# Shaping a nanobody against the sulfur carrier protein ThiS

The site on this target, ThiS from Rheinheimera, mixes hydrophobic strands with loops that offer polar side chains and backbone groups. A binder must cover the greasy surface closely while finding partners for the polar atoms it buries.

Target sequence: MSEKIDIYLNGDRLQVAVGIDLQQLQQQFAADQQVAIALNTEIMPRRCWPERVLQARDQVLIFNLVAGG

Starting nanobody sequence: EVQLVESGGGLVQPGGSLRLSCTTSTSILRFISIGWYRQAPGKQRELVASIDIDDNTNYADSMKGRFTISRDNARNTVFLEMNNLTTEDTAVYYCNAVQNFVGKPEQNYWGQGTQVTVSS

A model of the two together, with the target as the first chain:
């Protein structure tokens, strides 16, 4: 049975399982999309996503990298 | 509420330089792209320079080599260094920020503009 924590995803409060990492979050909410991620004012390179376990009240921003306009 | 405030415009002689600043009311990291457009009287608004969250820059061809965009995340500020100005650079310069969060509609934010005048 997994405990839950609250984080913020793109400004919205979201309940996620304790132990979730950025790669898992990205796969759940942005699978098959070219994205950038910032965590708590830090840009997170893709290589770091599976190593960063989220904590309660983390501020996560996930951006589409599709040519903006 | 997102607000963008431009500063640093003014009157400058041909060949001169100016530094424009755009300060955001929220964290600058909320924007996938932030940059500068300009509009001269009677012309369409055109891209000058932009910088994305990964620090990739994009310049209009006519500005390349003369203008430099940079970002200071701690101050929530984007700068445009403009060098070697000519009268054809006279325009109102607008800050633009794009918020493109996964799962949300794209949002574009614009400042009120700062006048740059290049004249003898």
């Amino acid at each position: 049975m997994s405990e839950k924590i609250d984080i913020y995803l793109n400004g919205d409060r979201l309940q996620v399982a304790v132990g979730i990492d950025l790669q898992q979050l990205q796969q759940q909410f942005a699978a098959d999309q070219q994205v950038a991620i910032a965590l708590n004012t830090e840009i997170m390179p893709r290589r770091c996503w599976p190593e960063r376990v989220l904590q309660a009240r983390d501020q996560v921003l996930i951006f589409n990298l599709v040519a903006g306009g | 509420e997102v607000q963008l405030v431009e500063s640093g415009g003014g009157l400058v002689q041909p060949g001169g330089s100016l530094r424009l600043s755009c300060t955001t009311s929220t964290s600058i990291l909320r924007f996938i792209s932030i940059g500068w457009y300009r509009q001269a009287p009677g012309k369409q608004r055109e891209l000058v320079a932009s910088i994305d969250i990964d620090d990739n820059t994009n310049y209009a061809d006519s500005m390349k080599g003369r203008f430099t965009i940079s970002r200071d995340n701690a101050r929530n500020t984007v700068f445009l260094e403009m060098n070697n100005l000519t009268t054809e650079d006279t325009a109102v310069y607008y800050c633009n920020a794009v918020q493109n969060f996964v799962g949300k509609p794209e949002q574009n934010y614009w400042g009120q503009g700062t006048q740059v005048t290049v004249s003898s």

Numbering runs sequentially along each chain, not by an antibody scheme. Every structure and binding effect here comes from computation rather than measurement. Each design is built on and compared with the baseline, the best sequence up to that point.

## D to Y at position 54

The binder's D54, in CDR2, only grazes target I43 and L65. The predicted binding outlook with tyrosine is positive.

Y54 packs against target A36 and I43, and the binder's I53 also reaches A36. A ring probably suits this nonpolar patch better than a carboxylate, which is costly to strip of water. This design becomes the baseline.

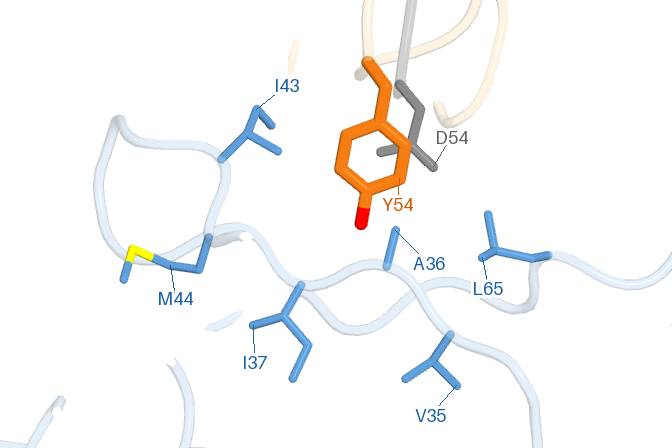
D to Y at position 54 beside target A36, I43 and L65, with the old side chain gray, the new one orange and the target blue. Only one of the repeated predictions is pictured each time, with dashes for its possible hydrogen bonds; some don't hold up in repeat predictions, and the text doesn't count them.

## I to T at position 32 and N to R at position 100

I32, in CDR1, rests on target F63, while N100, in CDR3, hydrogen-bonds to the backbone of target N64. Per the model, this pair probably enhances recognition of ThiS.

T32 touches F63 and L65. R100 keeps the bonding to N64, adds a bond to the L65 backbone and lies along N64, V66 and A67. The binder's Y54 now bonds to the backbone of target I37 and M44, although I53 loses target A36 and V102 loses target N64. Arginine's reach may help, but this design cannot apportion credit. Both substitutions join the baseline.

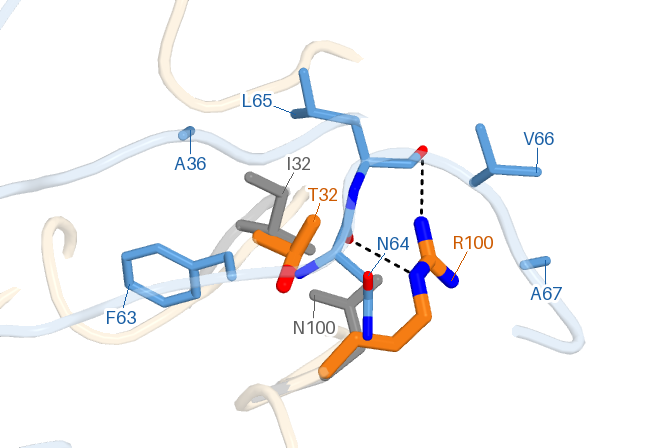
I to T at position 32 and N to R at position 100, with target F63 through A67.

## R to H at position 30

R30, in CDR1, makes only glancing contact with target L61 and F63. The computed verdict on the histidine variant is an improved binder.

H30 settles against L61. A compact, mostly neutral ring plausibly fits beside leucine better than a long, charged chain. H30 is carried forward.

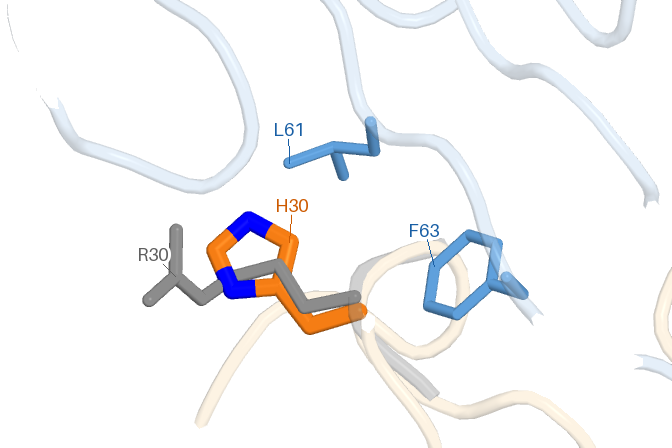
R to H at position 30, next to target L61 and F63.

## F to G at position 31 and Y to L at position 54

F31, in CDR1, brushes target F63. Y54 by now covers target A36, I43, M44, P45 and L65, besides its hydrogen bonds. With these substitutions, predicted binding appears greatly diminished.

G31 makes no lasting contact, and L54 retains only A36 and L65, without the hydrogen bonds. Leucine probably covers too little, though glycine may also loosen CDR1. The baseline stands.

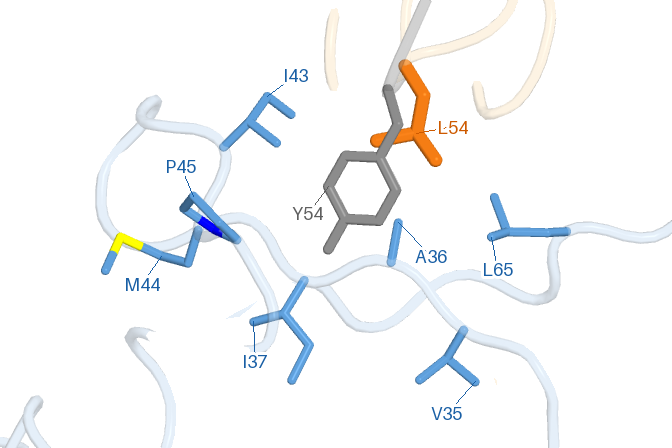
Y to L at position 54, with target A36, I37, I43, M44, P45 and L65.

## K to F at position 104

K104, in CDR3, forms a salt bridge with target D12 and a hydrogen bond to the backbone of target N10. Phenylalanine here is a predicted loss for binding.

F104 hardly meets either residue. With no charge or side-chain donor, it presumably has little to offer this polar edge. Lysine stays.

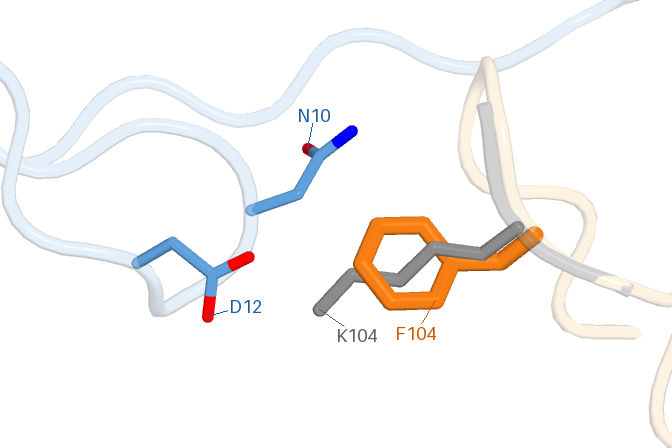
K to F at position 104, facing target N10 and D12.

## F to V at position 101

F101, in CDR3, sits against target N10, L61 and F63. With valine, the modelled binding outlook is strongly negative.

No reliable bound arrangement emerges, so there are no new contacts to inspect. Valine may be too short to fill the space the ring occupies. The baseline keeps F101.

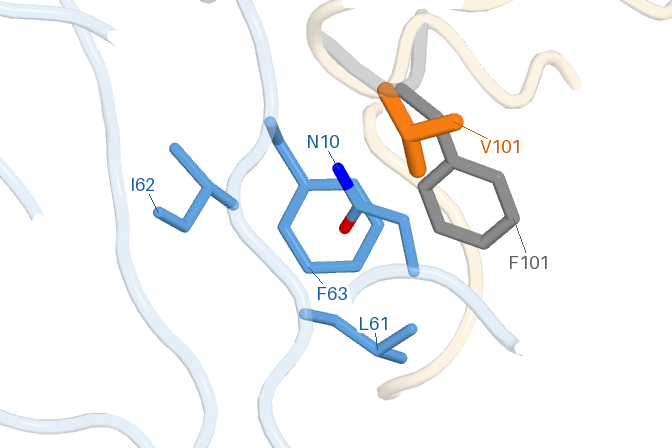
F to V at position 101, near target N10, L61 and F63.

## I to L at position 53 and R to K at position 100

I53, in CDR2, contacts target I43 and F63, and R100 runs along target N64 through A67. According to the model, this pair probably impairs recognition severely.

L53 keeps its partners and adds A36. K100 holds only N64, through packing and the bond between the main chains. Lysine preserves the charge but lacks arginine's broad, flat hydrogen-bonding group, a plausible cause, although L53 may share the blame. Neither substitution is kept.

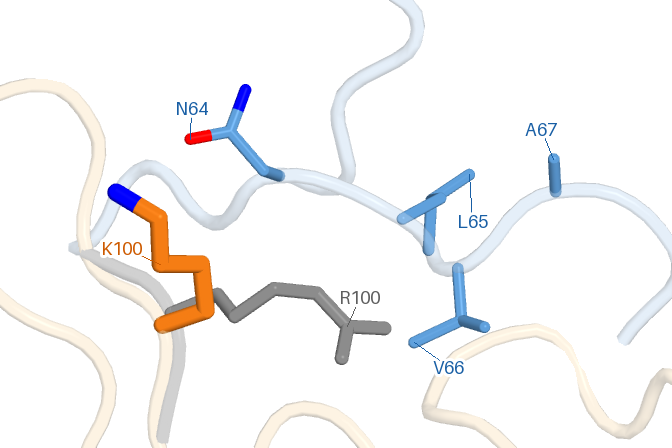
R to K at position 100, alongside target N64, L65, V66 and A67.

## F to L at position 101

This design returns to the ring that meets target N10, L61 and F63. The predicted verdict on leucine is an impaired binder, though less so than with valine.

L101 reaches the same residues, but the binder's K104 loses its bond to the N10 backbone. Leucine probably fills the space only partly. The baseline is unchanged.

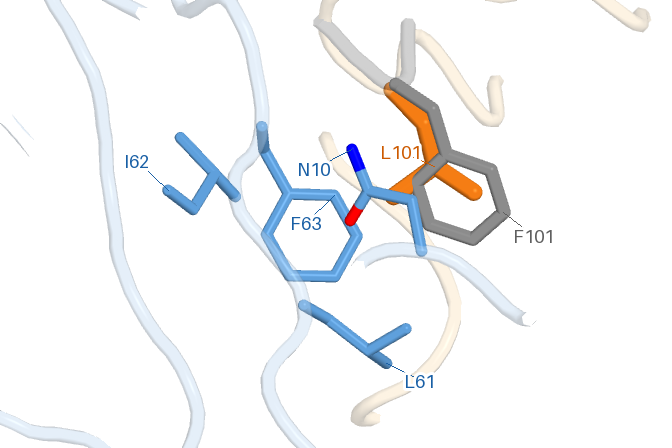
F to L at position 101, with target N10, L61 and F63.

## Y to F at position 54

This substitution removes just the hydroxyl from Y54, the residue that bonds to the backbone of target I37 and M44. Without it, computed binding appears sharply diminished.

F54 still packs on A36, I43 and L65, but the hydrogen bonds disappear, along with packing on M44 and P45. The binder's T32, D52 and R100 also lose contacts. The hydroxyl seems to anchor the ring and perhaps the surrounding interface. Tyrosine remains.

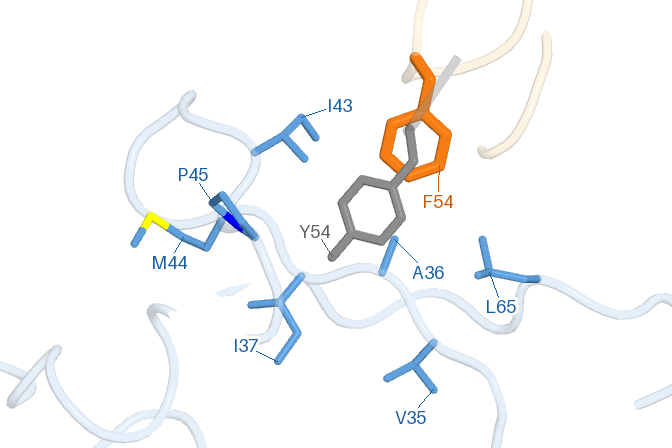
Y to F at position 54, among target A36, I37, I43, M44, P45 and L65.

## F to Y at position 31 and V to N at position 102

F31 skims target F63. V102, in CDR3, packs on target A30, I62 and F63, and its backbone bonds to N10 and I62. Together, these substitutions are a large predicted loss for binding.

Y31 remains peripheral. N102 keeps the backbone bonds, trades F63 packing for N64, and adds hydrogen bonds to target Q33 and N64. Those may not repay the cost of burying an amide in valine's place, though Y31 cannot be excluded as a cause. Both are dropped.

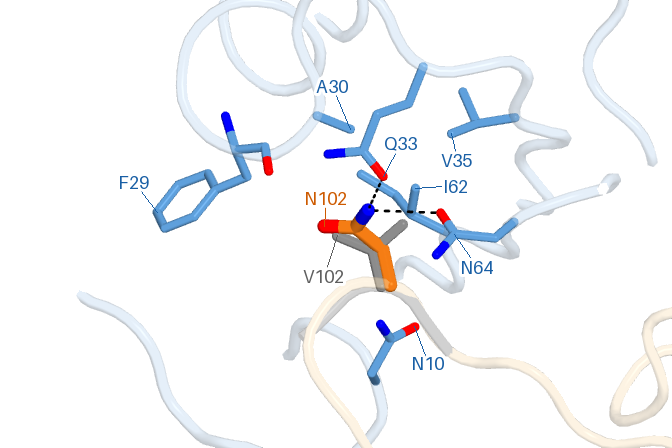
V to N at position 102, surrounded by target N10, A30, Q33, I62 and N64.

## Y to W at position 54 and K to M at position 104

Y54 spans the target patch around I43, and K104 pairs with target D12. The predicted binding outlook for this combination is very poor.

The model finds no dependable placement for the binder. Tryptophan lacks tyrosine's hydroxyl and methionine lacks lysine's charge, so either or both could be responsible. The baseline holds.

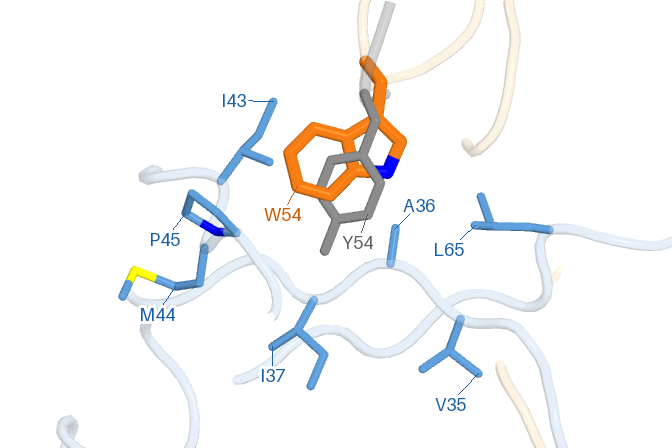
Y to W at position 54, with target A36, I37, I43 and M44.

## R to N at position 100

This design restores the original asparagine where R100 follows target N64 through A67. Per the model, the reversal probably weakens recognition greatly.

N100 retains only the main-chain bond with N64, and the binder's Y54 loses target P45. Because T32 is still present, this isolates arginine's value in the baseline, probably its reach along the target loop. R100 stays.

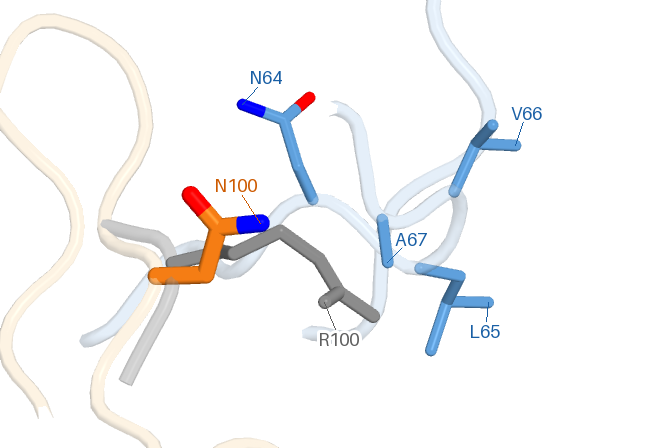
R to N at position 100, beside target N64 through A67.

## F to W at position 101

Here a larger ring replaces the one contacting target N10, L61 and F63. The modelled verdict on tryptophan is an impaired binder.

W101 keeps those partners, but the binder's K104 loses its bond to target N10, and D52 leaves target L65. With smaller and larger residues both faring worse, the space appears matched to phenylalanine, which is retained.

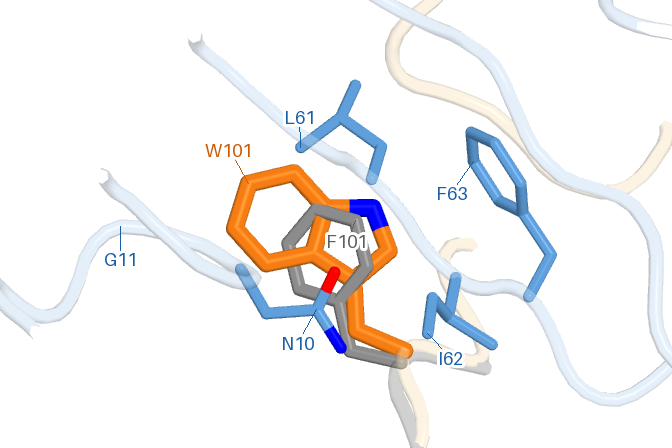
F to W at position 101, against target N10, L61 and F63.

## T to Y at position 32

T32 lies against target F63 and L65. In the presence of tyrosine, predicted binding appears much reduced.

Y32 finds no stable contact, and the binder shifts. Its F31 moves onto target A38, T41 and L61, while its L29 leaves target T41 and I43. The ring is probably too bulky for this spot. The baseline keeps threonine.

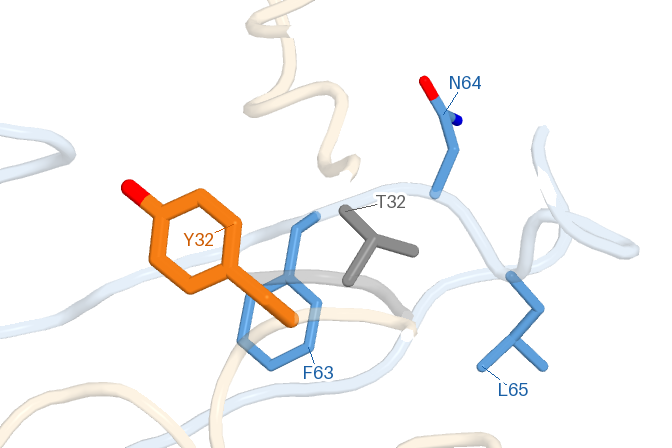
T to Y at position 32, near target F63, N64 and L65.

## I to V at position 53

I53 bridges target I43 and F63. Shortening it to valine is a predicted loss for binding.

V53 touches I43 alone, suggesting that the extra carbon is needed to reach F63. Isoleucine is kept.

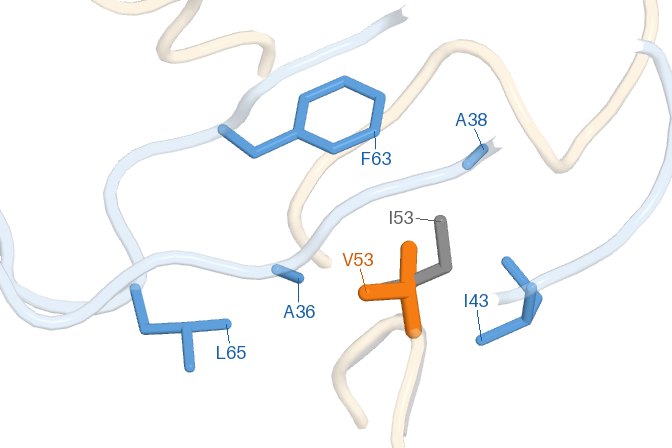
I to V at position 53, with target A36, I43 and F63.

## D to E at position 52 and Y to Q at position 54

D52, in CDR2, leans on target L65, and Y54 both packs and hydrogen-bonds around target I43. The computed binding outlook for this pair is negative.

E52 has no persistent contact, and Q54 touches only A36. Lost coverage is a likely cause, but the contacts do not explain why the penalty is milder than for phenylalanine at 54. Neither substitution is adopted.

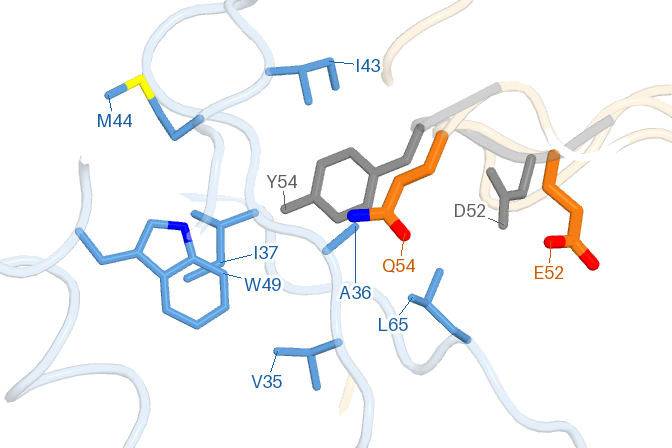
D to E at position 52 and Y to Q at position 54, with target A36, I43, M44 and L65.

## What ThiS asks of a binder

The best design carries H30, T32, Y54 and R100. It is predicted to bind far better than the starting nanobody, with moderate confidence in the modelled interface.

Final sequence: EVQLVESGGGLVQPGGSLRLSCTTSTSILHFTSIGWYRQAPGKQRELVASIDIYDNTNYADSMKGRFTISRDNARNTVFLEMNNLTTEDTAVYYCNAVQRFVGKPEQNYWGQGTQVTVSS

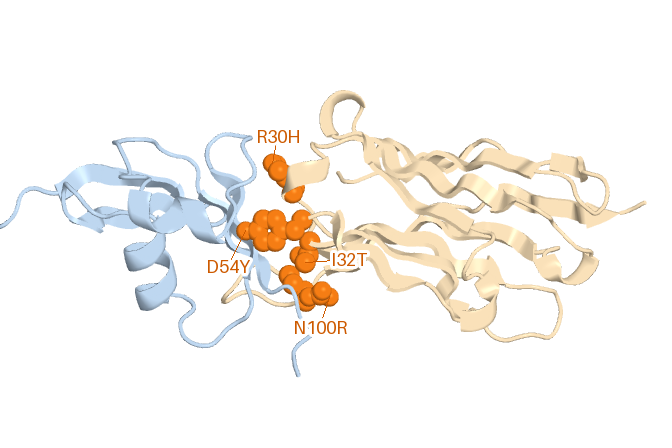
The final complex, with the target pale blue, the binder pale orange and the substituted side chains as orange spheres.

The predictions favor closely fitted side chains on the target's hydrophobic surface: phenylalanine at binder position 101 against L61 and F63, isoleucine at 53 across I43 and F63, and histidine at 30 beside L61. Threonine at 32 and valine at 102 suit the model too, although their individual value is less certain.

They also favor specific polar anchors. Tyrosine at 54 combines packing with bonds to the target's I37 and M44 backbone, arginine at 100 follows the target from N64 to A67, and lysine at 104 pairs with target D12.

The predictions argue against a bulky ring at 32, resizing 101, shortening 53 or 100, and removing the hydroxyl at 54 or the charge at 104. Even a conservative substitution can be costly in the model when it removes the very atoms that meet the target.